The target is the saxiphilin-like protein of Argiope bruennichi.

Target sequence: MVLLVSFAFGNAETKCQENRQKAQQSQNIGGYVPQCDANGNYTKLQCVGSAGQCFCVDPSTGKFIKRATTSEECD

Starting nanobody binder, numbered sequentially along the chain: QVQLVESGGGLVQAGGSLRLSCAASGSSLSDNFLGWYRQAPGKQRELVAAINFYFEPAYADSVKGRFTLSRDNAKNTVYLQMNSLKPEDTAVYYCNVWVEEIYWGQGTQVTVSS

Predicted structure:
Amino acid sequence: MVLLVSFAFGNAETKCQENRQKAQQSQNIGGYVPQCDANGNYTKLQCVGSAGQCFCVDPSTGKFIKRATTSEECD
Amino acid sequence: QVQLVESGGGLVQAGGSLRLSCAASGSSLSDNFLGWYRQAPGKQRELVAAINFYFEPAYADSVKGRFTLSRDNAKNTVYLQMNSLKPEDTAVYYCNVWVEEIYWGQGTQVTVSS
Repeated sequence: MVLLVSFAFGNAETKCQENRQKAQQSQNIGGYVPQCDANGNYTKLQCVGSAGQCFCVDPSTGKFIKRATTSEECD
Repeated sequence: QVQLVESGGGLVQAGGSLRLSCAASGSSLSDNFLGWYRQAPGKQRELVAAINFYFEPAYADSVKGRFTLSRDNAKNTVYLQMNSLKPEDTAVYYCNVWVEEIYWGQGTQVTVSS
């Protein structure tokens, strides 16, 4: 019960999930929408949909690191 | 605490030109700028122009050949030169950047009269 309550309470959105929701609500076609992994962290490679632009971010904070084309460049 | 300030909007007749500016504090635009967007009343915000990860501009089809991105890294400012303006270009124009989240400016109104 406590674990289930913590799991349900722990379903509060992560920073990545919150920012993704804000972007989806406010962004139109072609805008950037943060990509989150199954744990709610930022994927290390982020891409702008229509523009095909990608960059590396810190998975826990989402902070920009560098431009990249593949996730292997973010290692 | 990133702040973006758009400027350069105004009223202009069709066929005219405007240059919009996006100036930033608290973050560098050279690596973080995502794009220029616009929103007309009652419509969704749409992408106008972006800089891809190869630092090459990408434009919406509706503005290609008429709008040009440029920047001045010393002033931490990105520009949108808008030529051959049409009434359909009337909107509030916004720039944005990604740092740890998306930051938007307040917008600058562009009104193109026929």

All structures and outcomes here are computed predictions, not measurements.

Design 1 introduces V99D in CDR3 of the starting binder, which has no reliable pose from which to read contacts. What V99D produces is weaker predicted binding. The pose stays uncertain, so contacts offer no explanation.

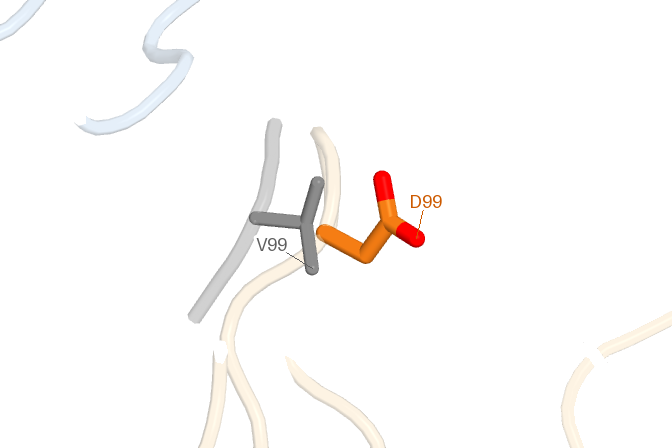
V99D, with the old side chain gray and the new one orange; target residues, blue in close-ups, are too distant to appear here. Here and below, any dashes link polar atoms that lie close in one sampled model; only those that persist from model to model count as bonds in the text.

Design 2 applies N32Y/F53V/E100K to the starting binder, altering each CDR. With these edits in place, the target is predicted to be engaged worse than by the running best. Again no dependable pose emerges.

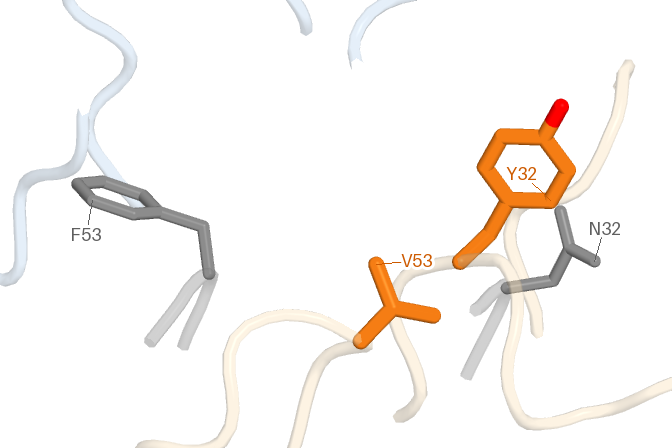
F53V and N32Y, with the old binder overlaid on the new pose and no target residue in range.

Design 3 tries F55G/E101D, in CDR2 and CDR3 of the starting binder. With this pair included, the binder is expected to track the running best closely. Its placement remains unresolved, and the starting sequence is retained.

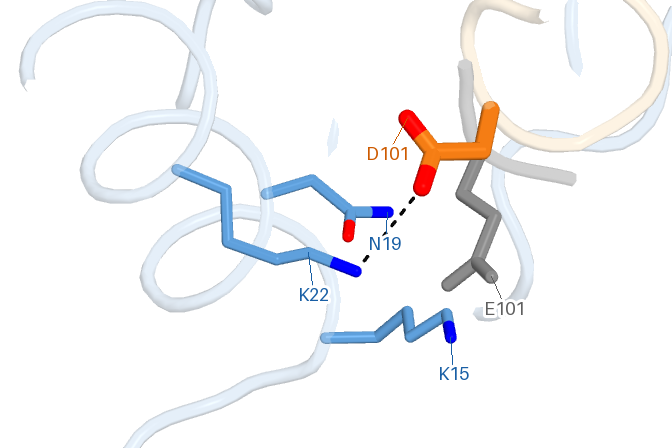
E101D beside target Lys15, Asn19 and Lys22.

Design 4 combines F55A/E101D/I102F, still at positions without defined contacts. These edits make predicted binding far stronger, and the design becomes the running best. Binder Asp101 forms a salt bridge with target Lys22, and binder Phe102 rests against target Ala23, Tyr32 and Pro34, a largely nonpolar patch that plausibly suits an aromatic ring. Binder Ala55 has no stable partner. Comparison with design 3 points toward I102F, although position 55 also differs.

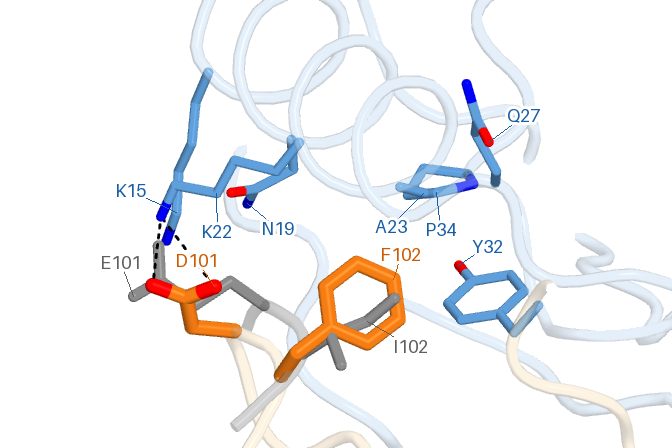
I102F and E101D with target Lys22, Ala23, Tyr32 and Pro34.

Design 5 adds N52F/V99D. Binder Asn52, in CDR2, grazes target Ala51, Gly52 and Gln53, while binder Val99 shares a backbone hydrogen bond with target Phe64. The predicted effect is that binding gets weaker. Binder Phe52 meets target Val48, Gln53 and Phe55, but binder Asp99 only brushes target Lys63. The backbone hydrogen bond from binder Ile51 to target Gln53 also disappears, so the new packing may come at the expense of hydrogen bonding.

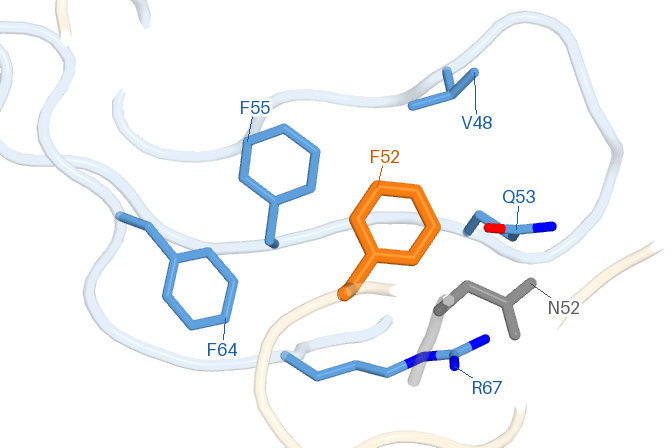
N52F near target Val48, Gln53 and Phe55, with the old binder overlaid on the new pose.

Design 6 makes A58I/V99D on design 4, where binder Ala58 in CDR2 lightly touches target Ala51 and binder Val99 bonds to the backbone of target Phe64. The computed effect is favorable for binding, and both edits are carried forward. Binder Asp99 now forms a salt bridge with target Lys63, whereas binder Ile58 holds no contact. In the binder's framework, Tyr37 and Gln44 gain hydrogen bonds to the target backbone at Gly30 and Gln27, respectively. These polar contacts may explain the gain, but neither edit is isolated, and designs 1 and 5 suggest that any benefit of V99D depends on context.

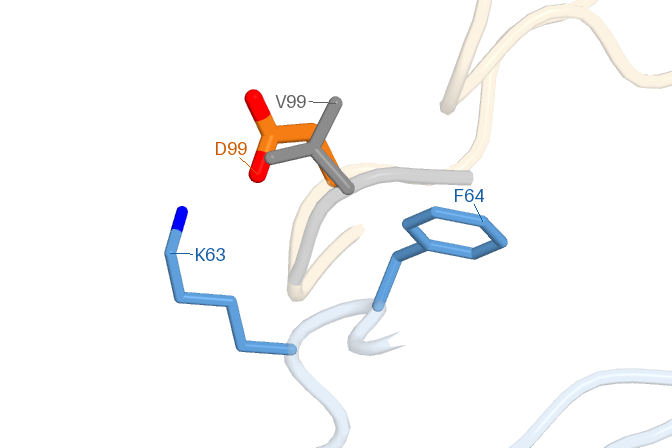
V99D beside target Lys63 and Phe64.

Design 7 introduces F33L/N52F. Binder Phe33, in CDR1, has no persistent target contact, and binder Asn52 lies against target Gly52. What the pair produces is far weaker modelled binding. Binder Leu33 reaches target Tyr32 and binder Phe52 reaches target Val48, but the pose moves, separating binder Leu34 from target Tyr32 and breaking binder Tyr37's hydrogen bond. The new hydrophobic contacts apparently fail to repay those losses.

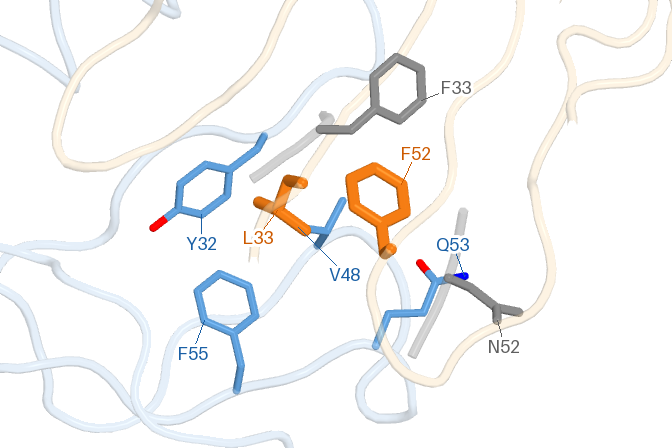
N52F and F33L near target Tyr32 and Val48, with the old binder overlaid on the new pose.

Design 8 tries S28T/F33L/N52F, the same pair plus an edit at binder Ser28, which has no regular target partner. With these in place, predicted engagement is far worse than for the running best. Binder Thr28 stays free, Leu33 again meets target Tyr32, and binder Phe52 lies on target Gln53 and Phe55. The pose shifts with similar losses, suggesting a shared cause.

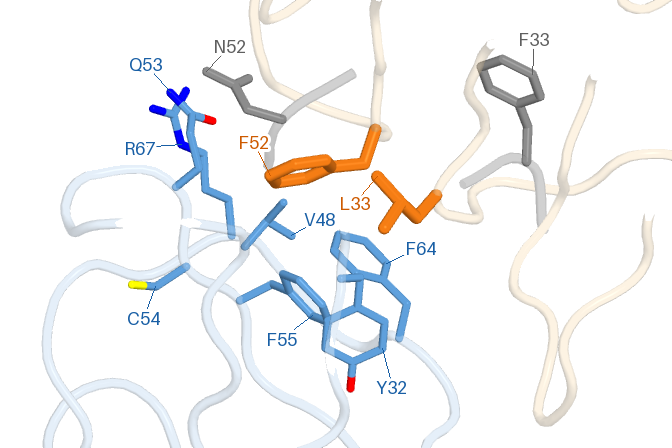
N52F and F33L near target Tyr32, Gln53 and Phe55, with the old binder overlaid on the new pose.

Design 9 carries L34M/N52F/Y54D. Binder Leu34 contacts target Tyr32 and hydrogen-bonds through its backbone to target Gln53; binder Tyr54 has no lasting contact. As long as these edits are included, the binder is expected to fall far short of the running best. In a displaced pose, binder Met34 loses those interactions, though binder Phe52 meets target Phe55 and binder Asp54 pairs with target Arg67. The added salt bridge seems insufficient to offset the rearrangement.

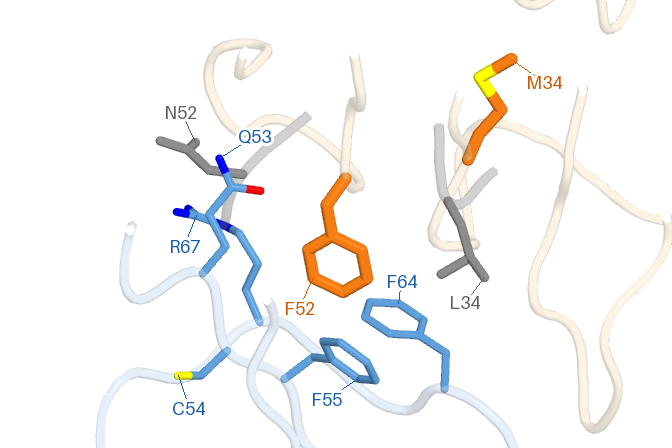
N52F and L34M near target Gln53, Phe55 and Arg67, with the old binder overlaid on the new pose.

Design 10 makes S28T/L29I/F33L, all at CDR1 positions without steady target contacts. The edits make computed binding far weaker. Only binder Leu33 engages, against target Tyr32 and Val48, and the binder again moves, losing contacts made by its Leu34 and Tyr37. This shift therefore does not require N52F. Binder Phe33 may support the loop's shape, although F33L is not tested alone.

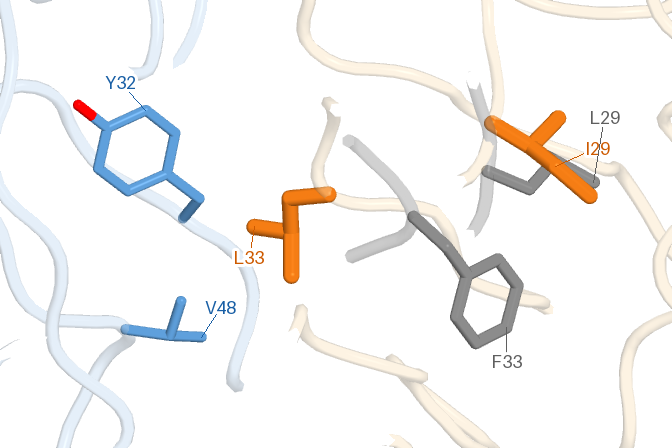
F33L and L29I with target Tyr32 and Val48.

Design 11 tests F102S, replacing the binder ring that lies against target Asn19, Ala23, Tyr32 and Pro34. The effect of F102S is that predicted binding gets weaker. Binder Ser102 keeps none of these contacts, and new ones between binder Tyr54 and target Arg67 do not compensate. Serine is probably too small and polar to cover the patch.

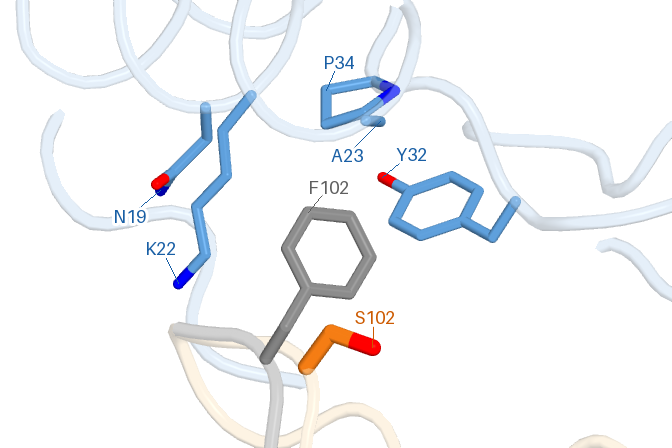
F102S facing target Asn19, Ala23, Tyr32 and Pro34.

Design 12 pairs L29I/N52F; binder Leu29 has no steady partner, and binder Asn52 touches target Gly52. The predicted effect is strongly unfavorable. Binder Ile29 remains unengaged, while binder Phe52 settles on target Gly30 and Val48 in a shifted pose. Its partners vary between designs, suggesting that the bulky ring fits poorly where asparagine meets the target's glycine.

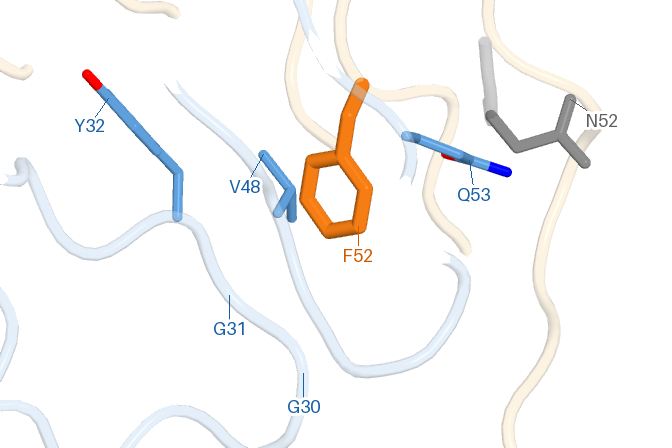
N52F near target Gly30, Tyr32 and Val48, with the old binder overlaid on the new pose.

Design 13 introduces I58F/D99E/F102L. In the binder, Ile58 is unengaged, Asp99 pairs with target Lys63, and Phe102 covers the patch around target Tyr32. What these edits produce is much weaker predicted binding. Binder Phe58 touches target Ala51, and binder Glu99 keeps the salt bridge while adding a backbone bond to target Phe64. Binder Leu102, however, reaches only target Tyr32, and framework hydrogen bonds are lost. Reduced coverage of the patch would agree with design 11, but the other edits may contribute.

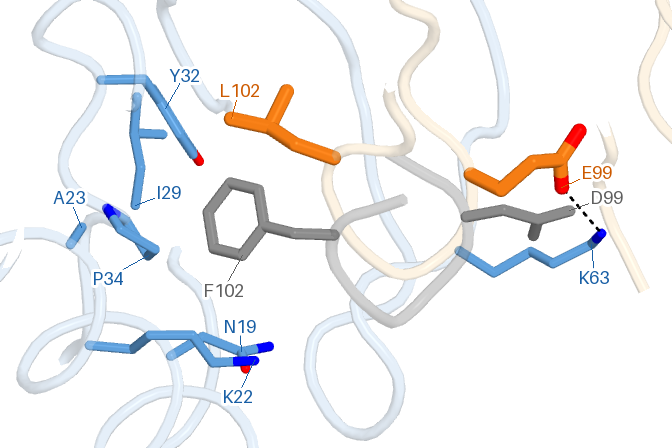
F102L and D99E with target Ala23, Tyr32, Pro34 and Lys63.

Design 14 tests Y54D alone, at a CDR2 position lacking a stable contact. With Y54D in place, the target is predicted to be engaged about as well as by the running best, which remains design 6. Binder Asp54 also finds no partner, so the loss in design 9 more probably involves its other edits.

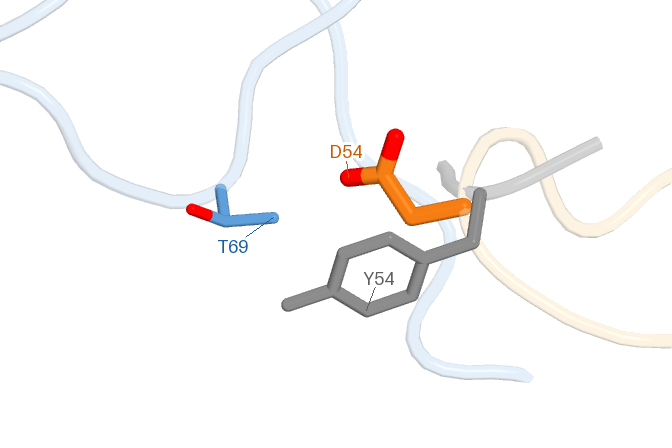
Y54D near target Thr69.

Design 15 combines D31M/L34M/D101S. Binder Asp31 and Leu34 lean on target Phe64 and Tyr32, respectively, and binder Asp101 pairs with target Lys22. As long as these edits are included, the binder is expected to greatly underperform the running best. No reliable pose remains. Removing the charge while disturbing CDR1 packing may be responsible, but the effects cannot be separated.

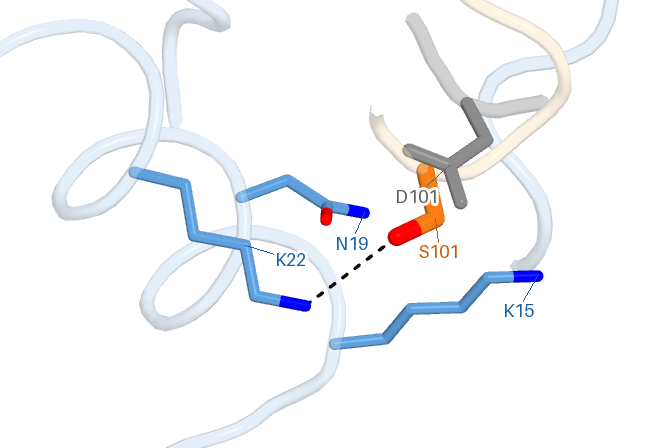
D101S beside target Lys15, Asn19 and Lys22.

Design 16 applies S30G/L34M/F102D. Binder Ser30 skims target Arg67, while binder Leu34 and Phe102 both contact target Tyr32. The edits make modelled binding far weaker. The pose moves, binder Gly30 and Met34 hold no contacts, and binder Asp102 merely grazes target Lys22. A carboxylate is presumably a poor substitute for a ring on this nonpolar surface, though it may not be the only cause.

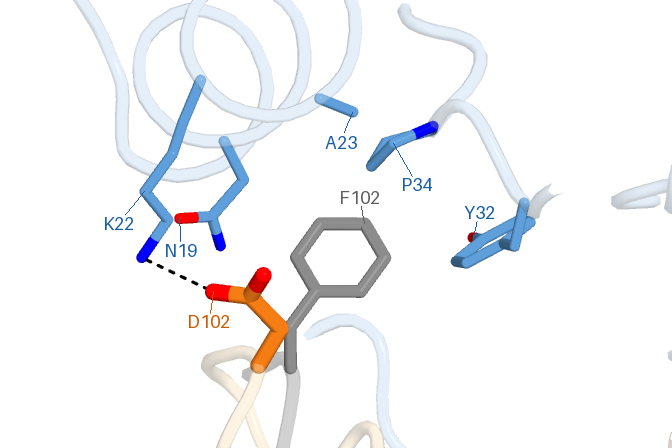
F102D facing target Lys22, Ala23, Tyr32 and Pro34.

Design 17 tests F53H in CDR2, where binder Phe53 shares a backbone hydrogen bond with target Gly52 and rests on target Arg67, Ala68 and Thr69. The expected effect is that binding gets stronger, and the edit is kept. Binder His53 preserves that bond, adds another to the backbone of target Gly52, and sits against target Gly52 and Thr69. Binder Leu47 also gains contact with target Gly30. Histidine probably suits this site because it offers a flat ring that can also hydrogen-bond.

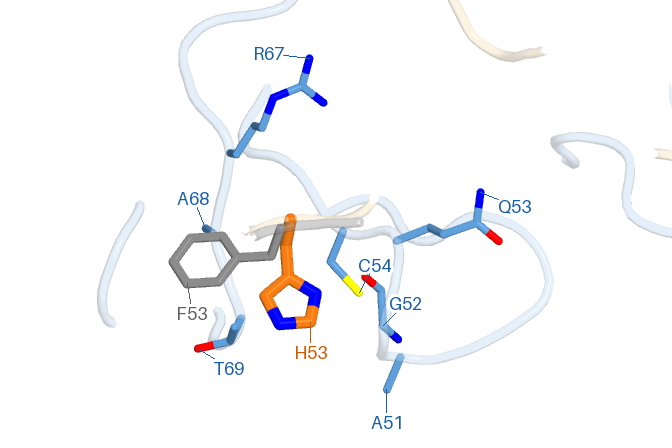
F53H among target Gly52, Arg67, Ala68 and Thr69.

The overall best is design 17, carrying F53H/F55A/A58I/V99D/E101D/I102F, with a confidently modelled interface and far stronger predicted binding than the start.

Final sequence: QVQLVESGGGLVQAGGSLRLSCAASGSSLSDNFLGWYRQAPGKQRELVAAINHYAEPIYADSVKGRFTLSRDNAKNTVYLQMNSLKPEDTAVYYCNVWDEDFYWGQGTQVTVSS

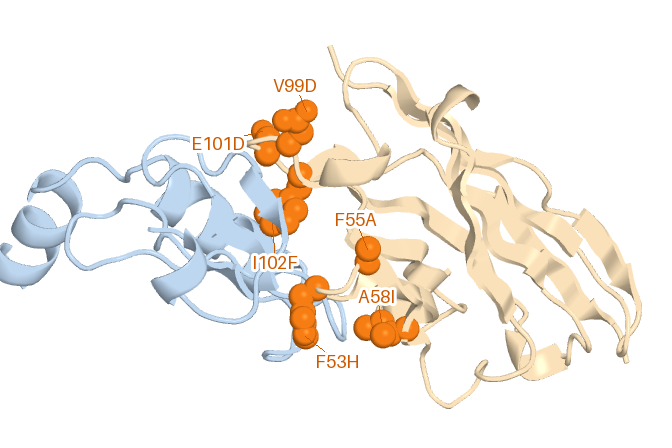
The final complex, with the target pale blue, the binder pale orange and side chains that differ from the start as orange spheres.

The predictions favor a binder whose CDR3 covers target Asn19, Tyr32 and Pro34 with large aromatic side chains, here Trp98 and Phe102, and places an acid at position 101 opposite target Lys22. They prefer histidine to phenylalanine at binder position 53, beside target Gly52. Binder Asp31 and Leu34 add packing against target Phe64 and Tyr32, while framework Tyr37, Gln44 through Leu47, and Trp104 hold the target loop from Gln27 to Gly31 through packing and hydrogen bonds to its backbone. Support for binder Asp99 is less firm, since its salt bridge is not among the final contacts.

The predictions disfavor small or polar residues at binder position 102. They also disfavor combinations containing F33L, L34M or N52F, which often create new hydrophobic contacts while displacing the binder from those it already has.